# Side-chain replacements in a minibinder against a nucleoside 2-deoxyribosyltransferase

A tyrosine, offering both an aromatic face and a hydroxyl group, marked the helical side of the binding site on the nucleoside 2-deoxyribosyltransferase from *Paenibacillus*. A 94-residue minibinder was designed against this site. All structures and binding effects described here were predicted by computation, and none was measured.

Target sequence: MLNVVVLGFAMEPLEGFPDIVWASHDSSTASDLSNREYALIIEKVIMQADAVLVNLDVDALTSTEVVIMHHAYIHKKPIMGVGFREKEPVIEEMVSKRVVDLDAAVVHMRTHYTVISSG

Starting binder sequence: SNLKKKALSFLKLVYSKKDNEEIDAEEIYREIREILNIIDEEAKDGKLSKTETFKILKAILEFVQKIRKNRSVKAIKKAAKELVESILEVLENQ

Co-folded model of the target and the binder:
């Protein structure tokens, strides 16, 4: 079963693929919990992920989304992008594969990221 | 277990404050119950799988985001932090 961190997608389309465990973040809000603790939770989520899926058909990614991508990148987690809008070179460097839509992303991840990790 | 006692104590606090707060106490109850169910049902063999751990971490992330809303009282936020730390400690001991 795939564990995927998802950036820039509403949860409703993701419900069509219940065999994948989707984790999304919401960067809104102030809180008594420190930003350090939130960042540690996100880092733990990324470490248990098989891949990151990011919606690149947006005007801009949030700072938190870019940080999440960077964490995944340095920990060698594959980052798949949906859409072909031009992005900053730093973002494009972190994306390992681009596909046309969510369905194509799911097919690619099922084919390339679920193999052999039984156990 | 000690985790279930902390979860119950937290939920009592949330329900005691629900009329004075913009908190959906039933949604928080469901989220915490889901975390506890994963820990109880899937840890029968003495450890959690990677996917079970990921599901718990996902649920923690969603829970924290709800508690970070501006309208929660400080006592609820402190108790939520303590509950999250207890869950993370259980995960670390796996």
């Amino acid at each position: 079963m795939l564990n995927v961190v998802v950036l820039g997608f509403a949860m409703e389309p993701l419900e069509g693929f219940p065999d994948i465990v989707w984790a999304s973040h919401d960067s809104s809000t102030a809180s008594d919990l420190s930003n350090r603790e939130y960042a540690l939770i996100i880092e733990k989520v990324i470490m248990q992920a098989d891949a990151v899926l990011v919606n690149l058909d947006v005007d801009a990614l949030t700072s938190t989304e870019v940080v999440i991508m960077h964490h995944a990148y340095i920990h060698k987690k594959p980052i798949m992008g949906v859409g072909f809008r031009e992005k900053e070179p730093v973002i494009e460097e972190m994306v390992s594969k681009r596909v046309v839509d969510l369905d194509a992303a799911v097919v690619h991840m099922r084919t390339h990221y679920t193999v052999i990790s039984s156990g | 277990s000690n985790l279930k006692k902390k979860a119950l104590s937290f939920l009592k606090l949330v329900y005691s404050k629900k009329d004075n707060e913009e908190i959906d106490a039933e949604e928080i109850y469901r989220e915490i119950r889901e975390i506890l169910n994963i820990i109880d049902e899937e840890a029968k063999d003495g450890k959690l799988s990677k996917t079970e751990t990921f599901k718990i971490l996902k649920a923690i992330l969603e829970f924290v985001q709800k508690i970070r809303k501006n309208r929660s009282v400080k006592a609820i936020k402190k108790a939520a932090k303590e509950l999250v730390e207890s869950i993370l400690e259980v995960l670390e001991n796996q």

The binder's third helix lay across the site, from the target's strand residues Asn3, Val21 and Ala23 to its helical Tyr38, while the fourth helix approached the target's Glu37 and Lys44. In each round, a script made two replacements in the best binder so far, termed the reference.

## The second helix and the strand edge

Round 1 changed Glu22 to Lys in a loop and Ala25 to Met in the second helix. Neither original residue had a lasting contact with the target. For this pair, the model expected binding to hold. The new side chains also stayed clear of the target, and the reference was retained.

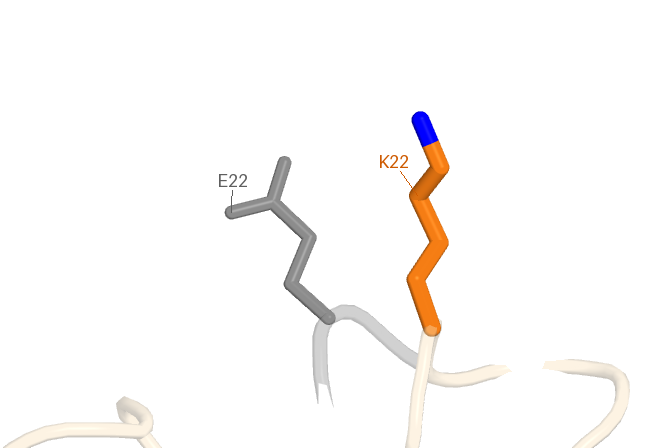
Glu22 to Lys, with no target residue near enough to draw; close-ups show the old side chain in gray, the new in orange and target residues in blue. The close-ups each come from a single predicted structure, whose polar contacts are dashed; the text counts only contacts that most of the models share.

Round 2 combined Ala25 to Phe with Lys58 to Arg. Lys58, in the third helix, had rested against the target's Trp22 and Ala23 and hydrogen-bonded to the Trp22 backbone. With these replacements, the complex was predicted to be more stable, and the variant became the reference. Arg58 kept the hydrogen bond and the Ala23 contact, while Phe25 did not engage the target. A guanidinium group may suit an exposed strand backbone, although the two effects could not be separated.

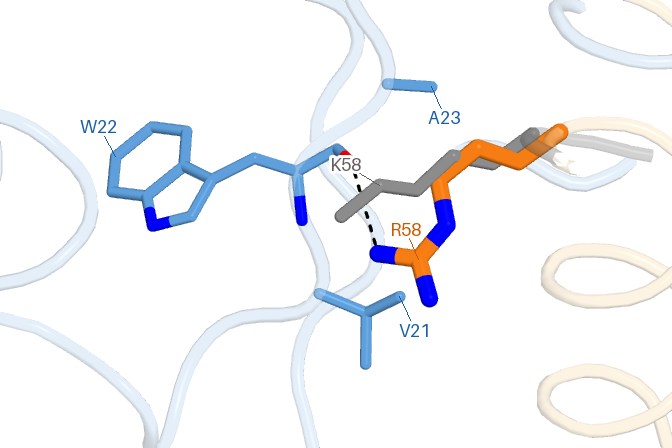
Lys58 to Arg beside the target's Val21, Trp22 and Ala23.

## The third helix and its flanking charges

Round 3 changed Thr51 to Phe and Lys81 to Glu, removing a hydrogen bond to the target's Asn3 and a lysine lying against its Glu37. The variant showed reduced predicted binding and was discarded. Phe51 touched Met1 and Asn3 without hydrogen bonding, and Glu81 met Leu33 but brought negative charge next to Glu37. Either the lost bond or the repulsion could have been responsible.

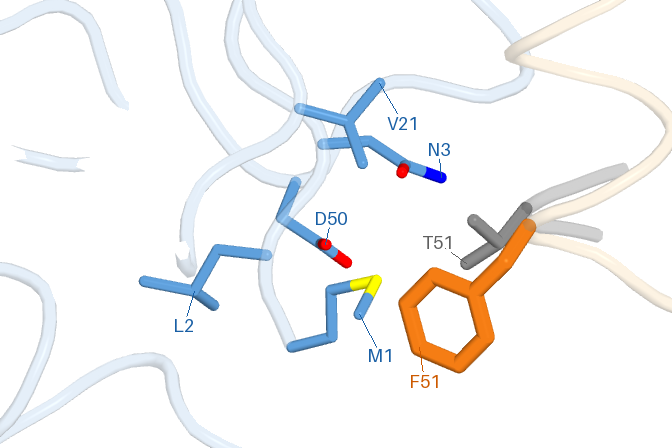
Thr51 to Phe near the target's Met1, Asn3 and Val21.

Round 4 paired Lys55 to Ala with Glu85 to Gln. Lys55 had leaned on the target's Val21, and Glu85, in the fourth helix, had sat near the similarly charged Glu37. This binder was judged likely to be far looser than the reference. Ala55 lost touch with the target, Gln85 only grazed Glu37, and the binder's Thr51 lost its hydrogen bond. The aliphatic stem of Lys55 may have provided useful cover for Val21.

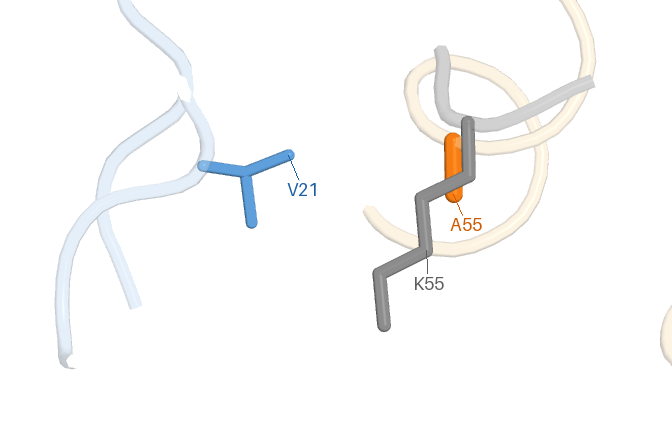
Lys55 to Ala opposite the target's Val21.

Round 5 introduced Phe54 to Lys and Gln65 to His. Phe54 had filled a largely nonpolar hollow lined by the target's Asn3, Val5, Val21, Ala23, Val45, Gln48 and Ala49, and Gln65 had hydrogen-bonded to Tyr38. In their presence, modelled binding appeared greatly diminished. The binder could not be placed reliably, so its contacts were unknown, but a charged amine would be a poor substitute for a buried ring.

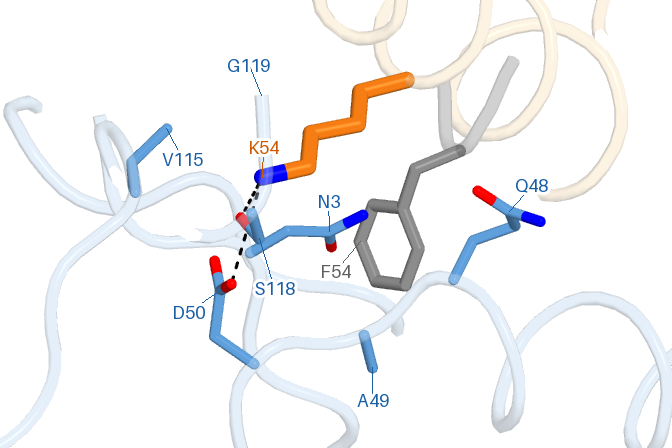
Phe54 to Lys near the target's Asn3, Gln48, Ala49 and Asp50.

Round 6 changed Arg58 to Gln and Glu85 to Lys, affecting the bond to the target's Trp22 backbone and the charge near its Glu37. The model expected binding to fall steeply. Gln58 still touched Ala23 but no longer made the bond, a plausible cause of the decline. Lys85 merely brushed Glu37, so reversing the charge yielded no salt bridge.

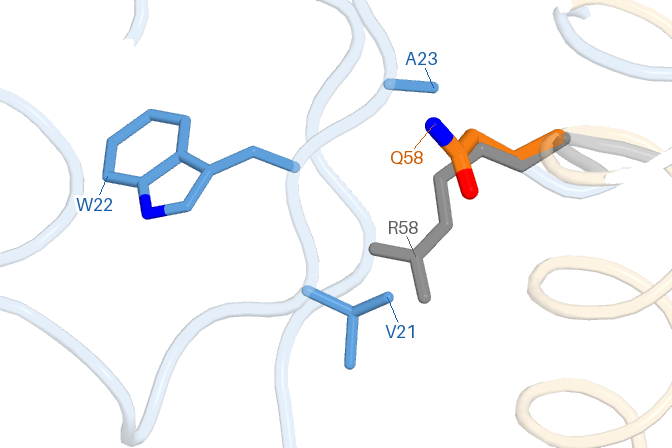
Arg58 to Gln beside the target's Val21, Trp22 and Ala23.

Round 7 made Lys81 to Arg and Glu85 to Leu, both facing the target's Glu37. The resulting complex was predicted to be less stable. Arg81 formed a salt bridge with Glu37, which Leu85 scarcely reached, while the binder's Leu61 lost contact with Ile42. The contacts offered no clear explanation, but more favorable charge pairing had evidently not sufficed.

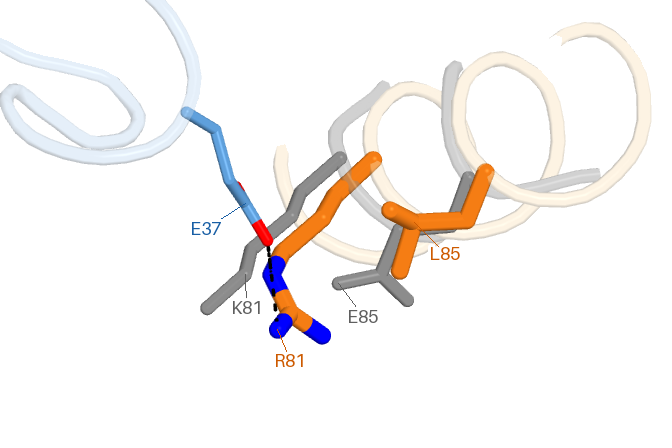
Lys81 to Arg and Glu85 to Leu around the target's Glu37.

## The hollow between strands and helix

Round 8 combined Phe54 to Leu in the hollow with Arg58 to Val at the bond to the target's Trp22. The variant showed sharply reduced predicted binding, and no dependable arrangement of the complex emerged. Leucine probably filled the hollow less completely, and a valine side chain cannot donate a hydrogen bond.

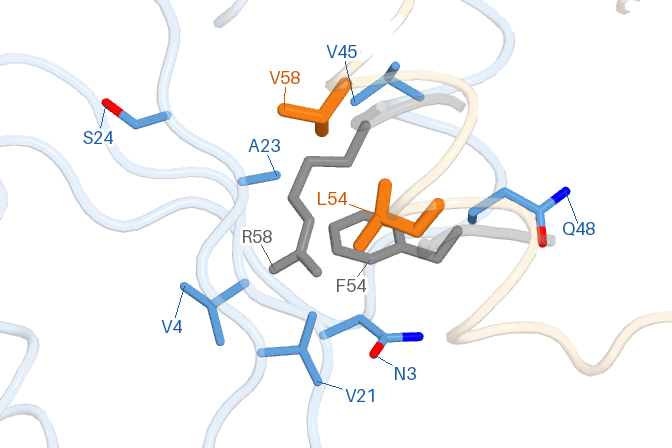
Phe54 to Leu and Arg58 to Val near the target's Asn3, Val21, Ala23 and Val45.

Round 9 changed Thr51 to Leu and Phe54 to Ser, both neighbors of the target's Asn3. The binder was predicted to be looser than the reference. Leu51 touched Met1, and Ser54 hydrogen-bonded to Asn3 but left the rest of the hollow vacant. Meanwhile, the binder's Phe25 and Tyr29 reached the target's Leu33, which may have cushioned the loss.

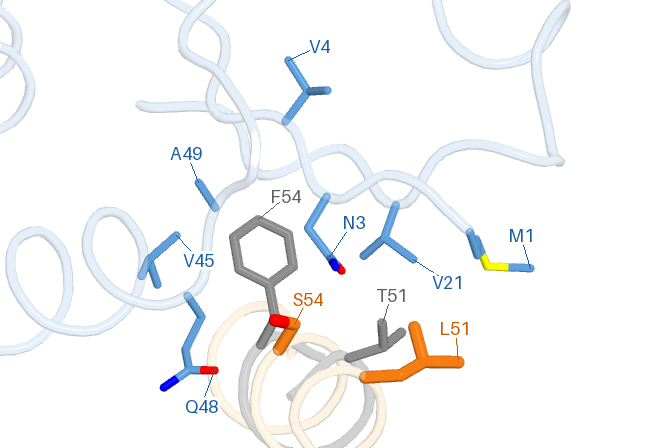
Phe54 to Ser and Thr51 to Leu near the target's Met1, Asn3, Val21 and Val45.

Round 10 paired Phe54 to Pro in the hollow with Leu61 to Phe. Leu61 had nestled among the target's Tyr38, Ile41 and Ile42. Modelled binding appeared severely diminished, and the binder's position was uncertain. Proline probably disturbed the helix as well as removing the ring, and phenylalanine may have fitted poorly at position 61.

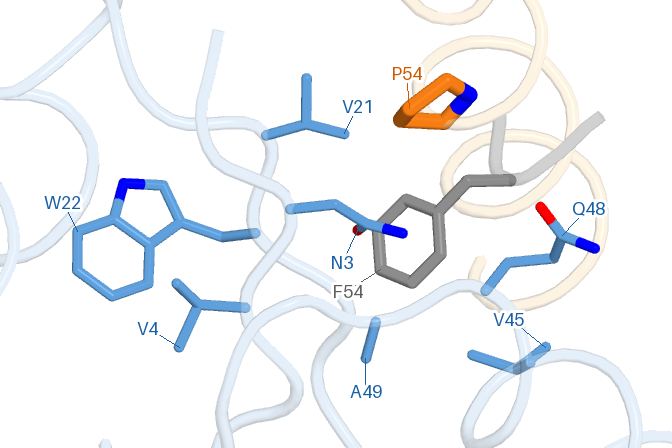
Phe54 to Pro facing the target's Asn3, Val21, Val45 and Gln48.

Round 11 shortened the same two nonpolar side chains, with Phe54 to Ala and Leu61 to Val. The model expected a large fall in binding. Ala54 retained only Asn3 and Val21, and Val61 lost Tyr38 and Ile41, making just glancing contacts with Ser24, Ile42 and Val45. Nonpolar character without sufficient reach seemed inadequate.

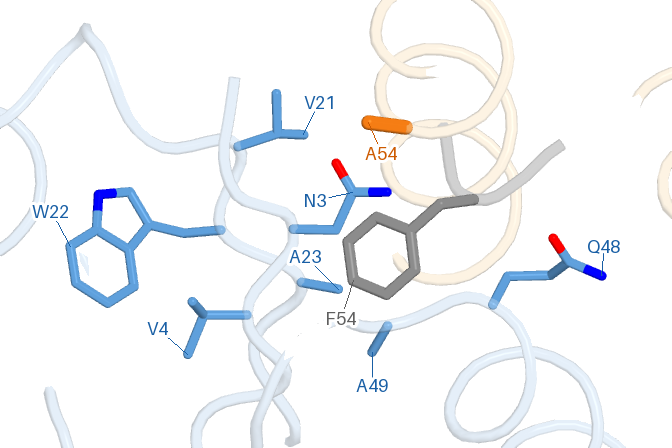
Phe54 to Ala near the target's Asn3, Val21, Ala23 and Gln48.

Round 12 introduced Thr51 to Asp at the hydrogen bond to the target's Asn3, and Phe54 to Leu in the hollow. The complex was predicted to be much less stable and could not be modelled with confidence. Leu54 had now given this result with different partners, suggesting that it could not stand in for the ring, although Asp51 may have contributed.

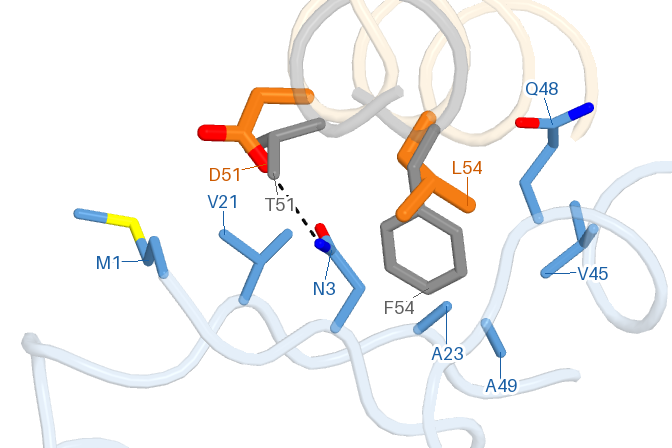
Phe54 to Leu and Thr51 to Asp near the target's Met1, Asn3, Val21 and Val45.

## Along the target helix

Round 13 changed Leu57 to Val and Leu61 to Arg. Leu57 had lain against the target's Lys44 and Val45, and Leu61 against Tyr38, Ile41 and Ile42. The variant showed greatly reduced predicted binding. Val57 preserved its contacts, whereas Arg61 left Ile42, touched His25 and hydrogen-bonded to the Ser24 backbone. That bond probably did not repay the cost of placing a charge in a nonpolar patch.

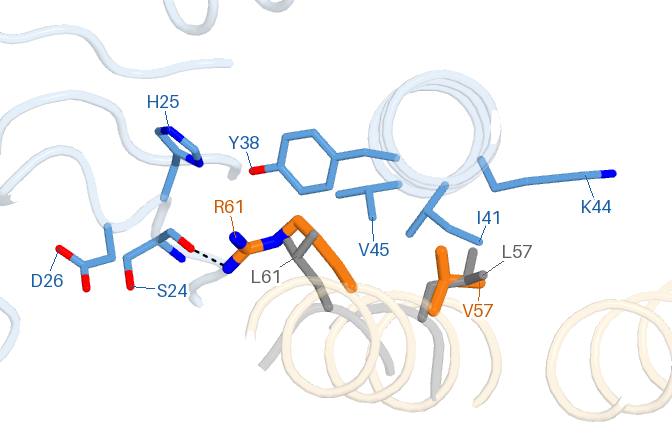
Leu61 to Arg and Leu57 to Val near the target's Ser24, Tyr38, Ile41 and Val45.

Round 14 made Val64 to Thr and Leu88 to Met, at residues touching the target's Tyr38 and Lys44, respectively. The binder was predicted to be on par with the reference, which was kept. Thr64 lost its contact and Met88 maintained its own, suggesting that both positions tolerated replacements of similar size.

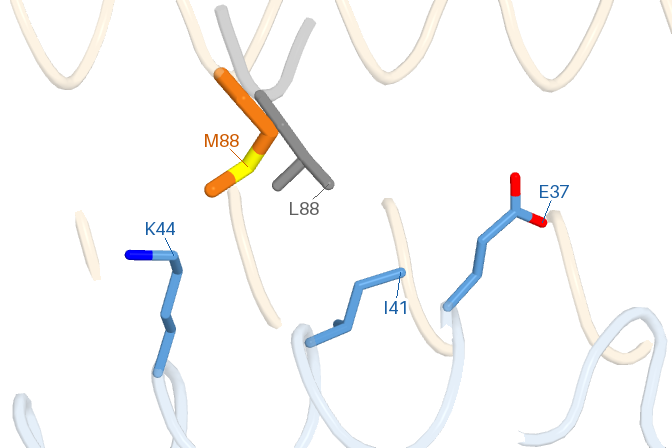
Leu88 to Met near the target's Glu37, Ile41 and Lys44.

Round 15 combined Phe54 to Ala in the hollow with Gln65 to Ala at the hydrogen bond to the target's Tyr38. Modelled binding appeared strongly diminished, with no trustworthy placement of the binder. Removing nonpolar bulk and a polar link together presumably loosened both ends of the helix.

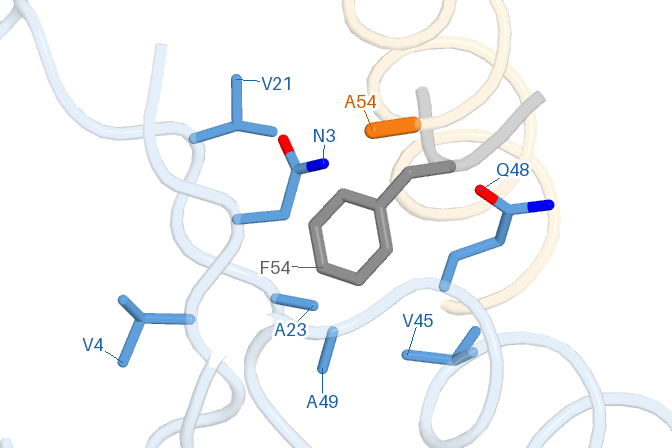
Phe54 to Ala facing the target's Val4, Val21, Ala23 and Val45.

Round 16 changed Thr51 to His and Leu88 to Phe, opposite the target's Asn3 and Lys44. The model expected binding to fall considerably. His51 kept the Asn3 bond and added Met1 and Val21, and Phe88 added Ile41, but the binder's Arg58 lost its bond to Trp22. The bulkier rings may have shifted the binder away from the strand edge.

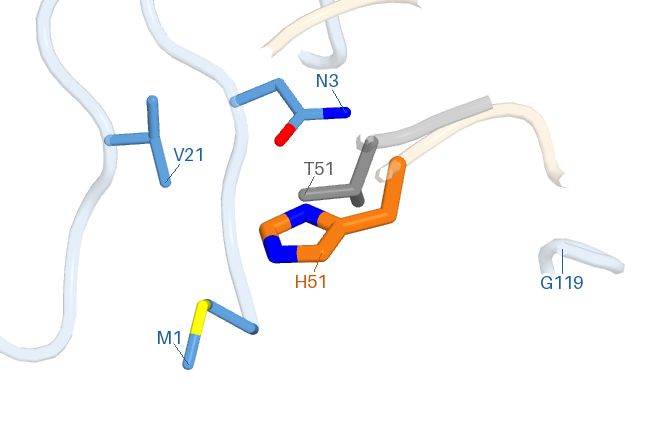
Thr51 to His near the target's Met1, Asn3 and Val21.

## The second helix and the target loops

Round 17 introduced Tyr29 to Phe and Glu31 to Leu, at second-helix positions without persistent target contacts in the reference. The complex was predicted to be much more stable, and this variant became the reference. Phe29 settled against the target's Leu33, Ser34 and Glu37. The binder's Phe25 also reached Leu33, and its Arg33 formed a salt bridge with Glu37, despite lying near the target's Arg36. Losing the hydroxyl may have eased burial of the ring, though Leu31, which stayed off the target, could have helped by stabilizing the helix.

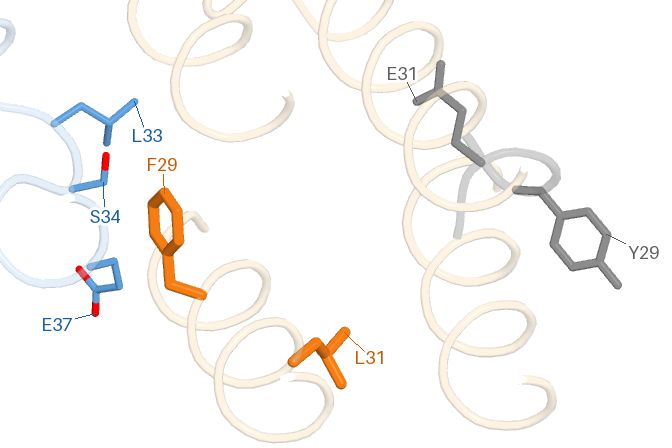
Tyr29 to Phe and Glu31 to Leu, with the old binder laid onto the new pose, near the target's Leu33, Ser34 and Glu37.

Round 18 changed Phe29 to Asn at that loop patch and Phe54 to His in the hollow. The variant showed much reduced predicted binding. Asn29 hydrogen-bonded to Ser34 but lost Leu33, while His54 bonded to the Val21 backbone but lost Val4, Val5, Ala23 and Val45. New polar bonds apparently did not compensate for the nonpolar contacts given up.

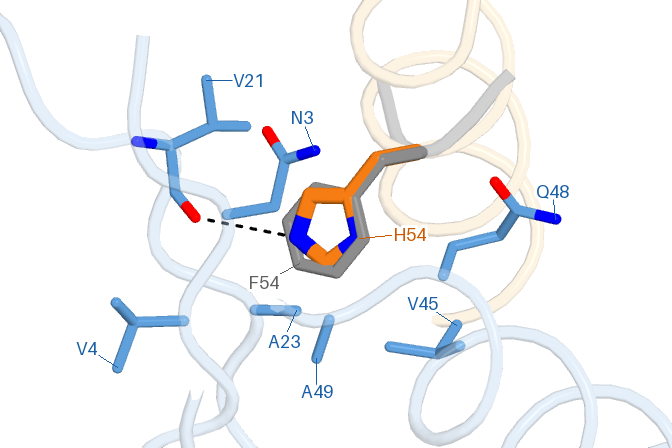
Phe54 to His near the target's Asn3, Val21, Ala23 and Val45.

Round 19 paired Arg58 to Lys, at the bond to the target's Trp22, with Ser86 to Gly, away from the interface. The binder was predicted to be far looser than the reference. Lys58 kept the bond, but the binder's Phe25 and Phe29 both withdrew from Leu33. Glycine may have destabilized the fourth helix, so the loss could not be assigned to lysine alone.

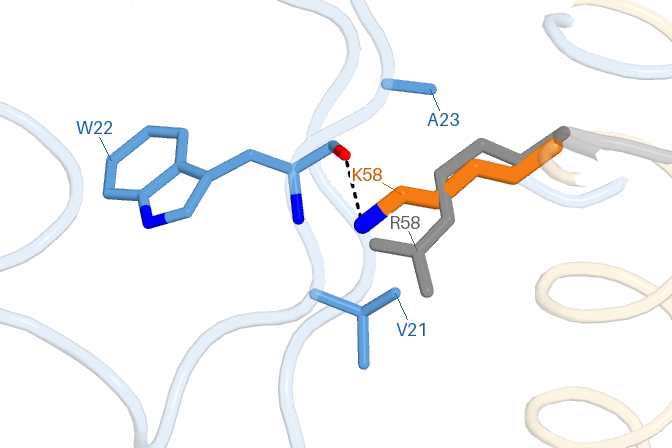
Arg58 to Lys beside the target's Val21, Trp22 and Ala23.

## The interface as a whole

The best design came from round 17 and carried Ala25 to Phe, Tyr29 to Phe, Glu31 to Leu and Lys58 to Arg. Its interface was modelled with confidence, and its predicted binding far exceeded that of the starting binder.

Final binder sequence: SNLKKKALSFLKLVYSKKDNEEIDFEEIFRLIREILNIIDEEAKDGKLSKTETFKILRAILEFVQKIRKNRSVKAIKKAAKELVESILEVLENQ

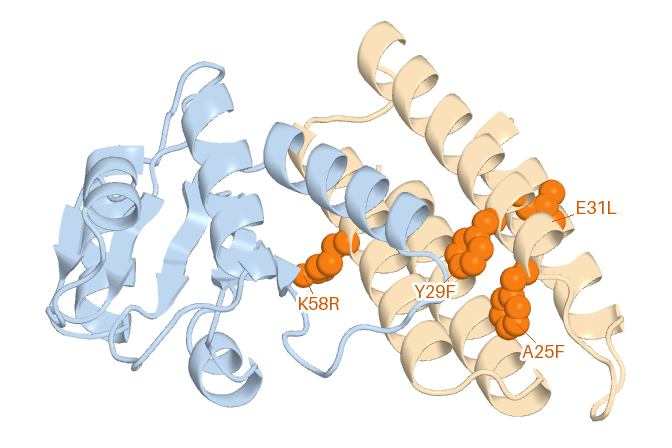
The final complex, with the target in pale blue, the binder in pale orange and side chains that differ from the start as orange spheres.

Although paired replacements left individual contributions uncertain, the predictions favored a nonpolar core along the binder's third helix: phenylalanine at position 54 in the hollow, and leucine at 61 against the target's Tyr38, Ile41 and Ile42. Every variant altering either position fared worse. Around this core, they favored a small hydrogen-bonding threonine at 51 for Asn3, a long lysine at 55 over Val21, arginine at 58 for the Trp22 backbone and glutamine at 65 for Tyr38. On the second helix, they favored phenylalanines at 25 and 29 covering the target's Leu33, with the binder's Arg33 paired to Glu37.

The predictions argued against smaller or polar residues at 54, a change of size or charge at 61, bulky groups at 51 and probably glycine within a helix. Altering charges at 81 and 85 brought no predicted benefit, and added hydrogen bonds did not rescue designs that had surrendered nonpolar packing.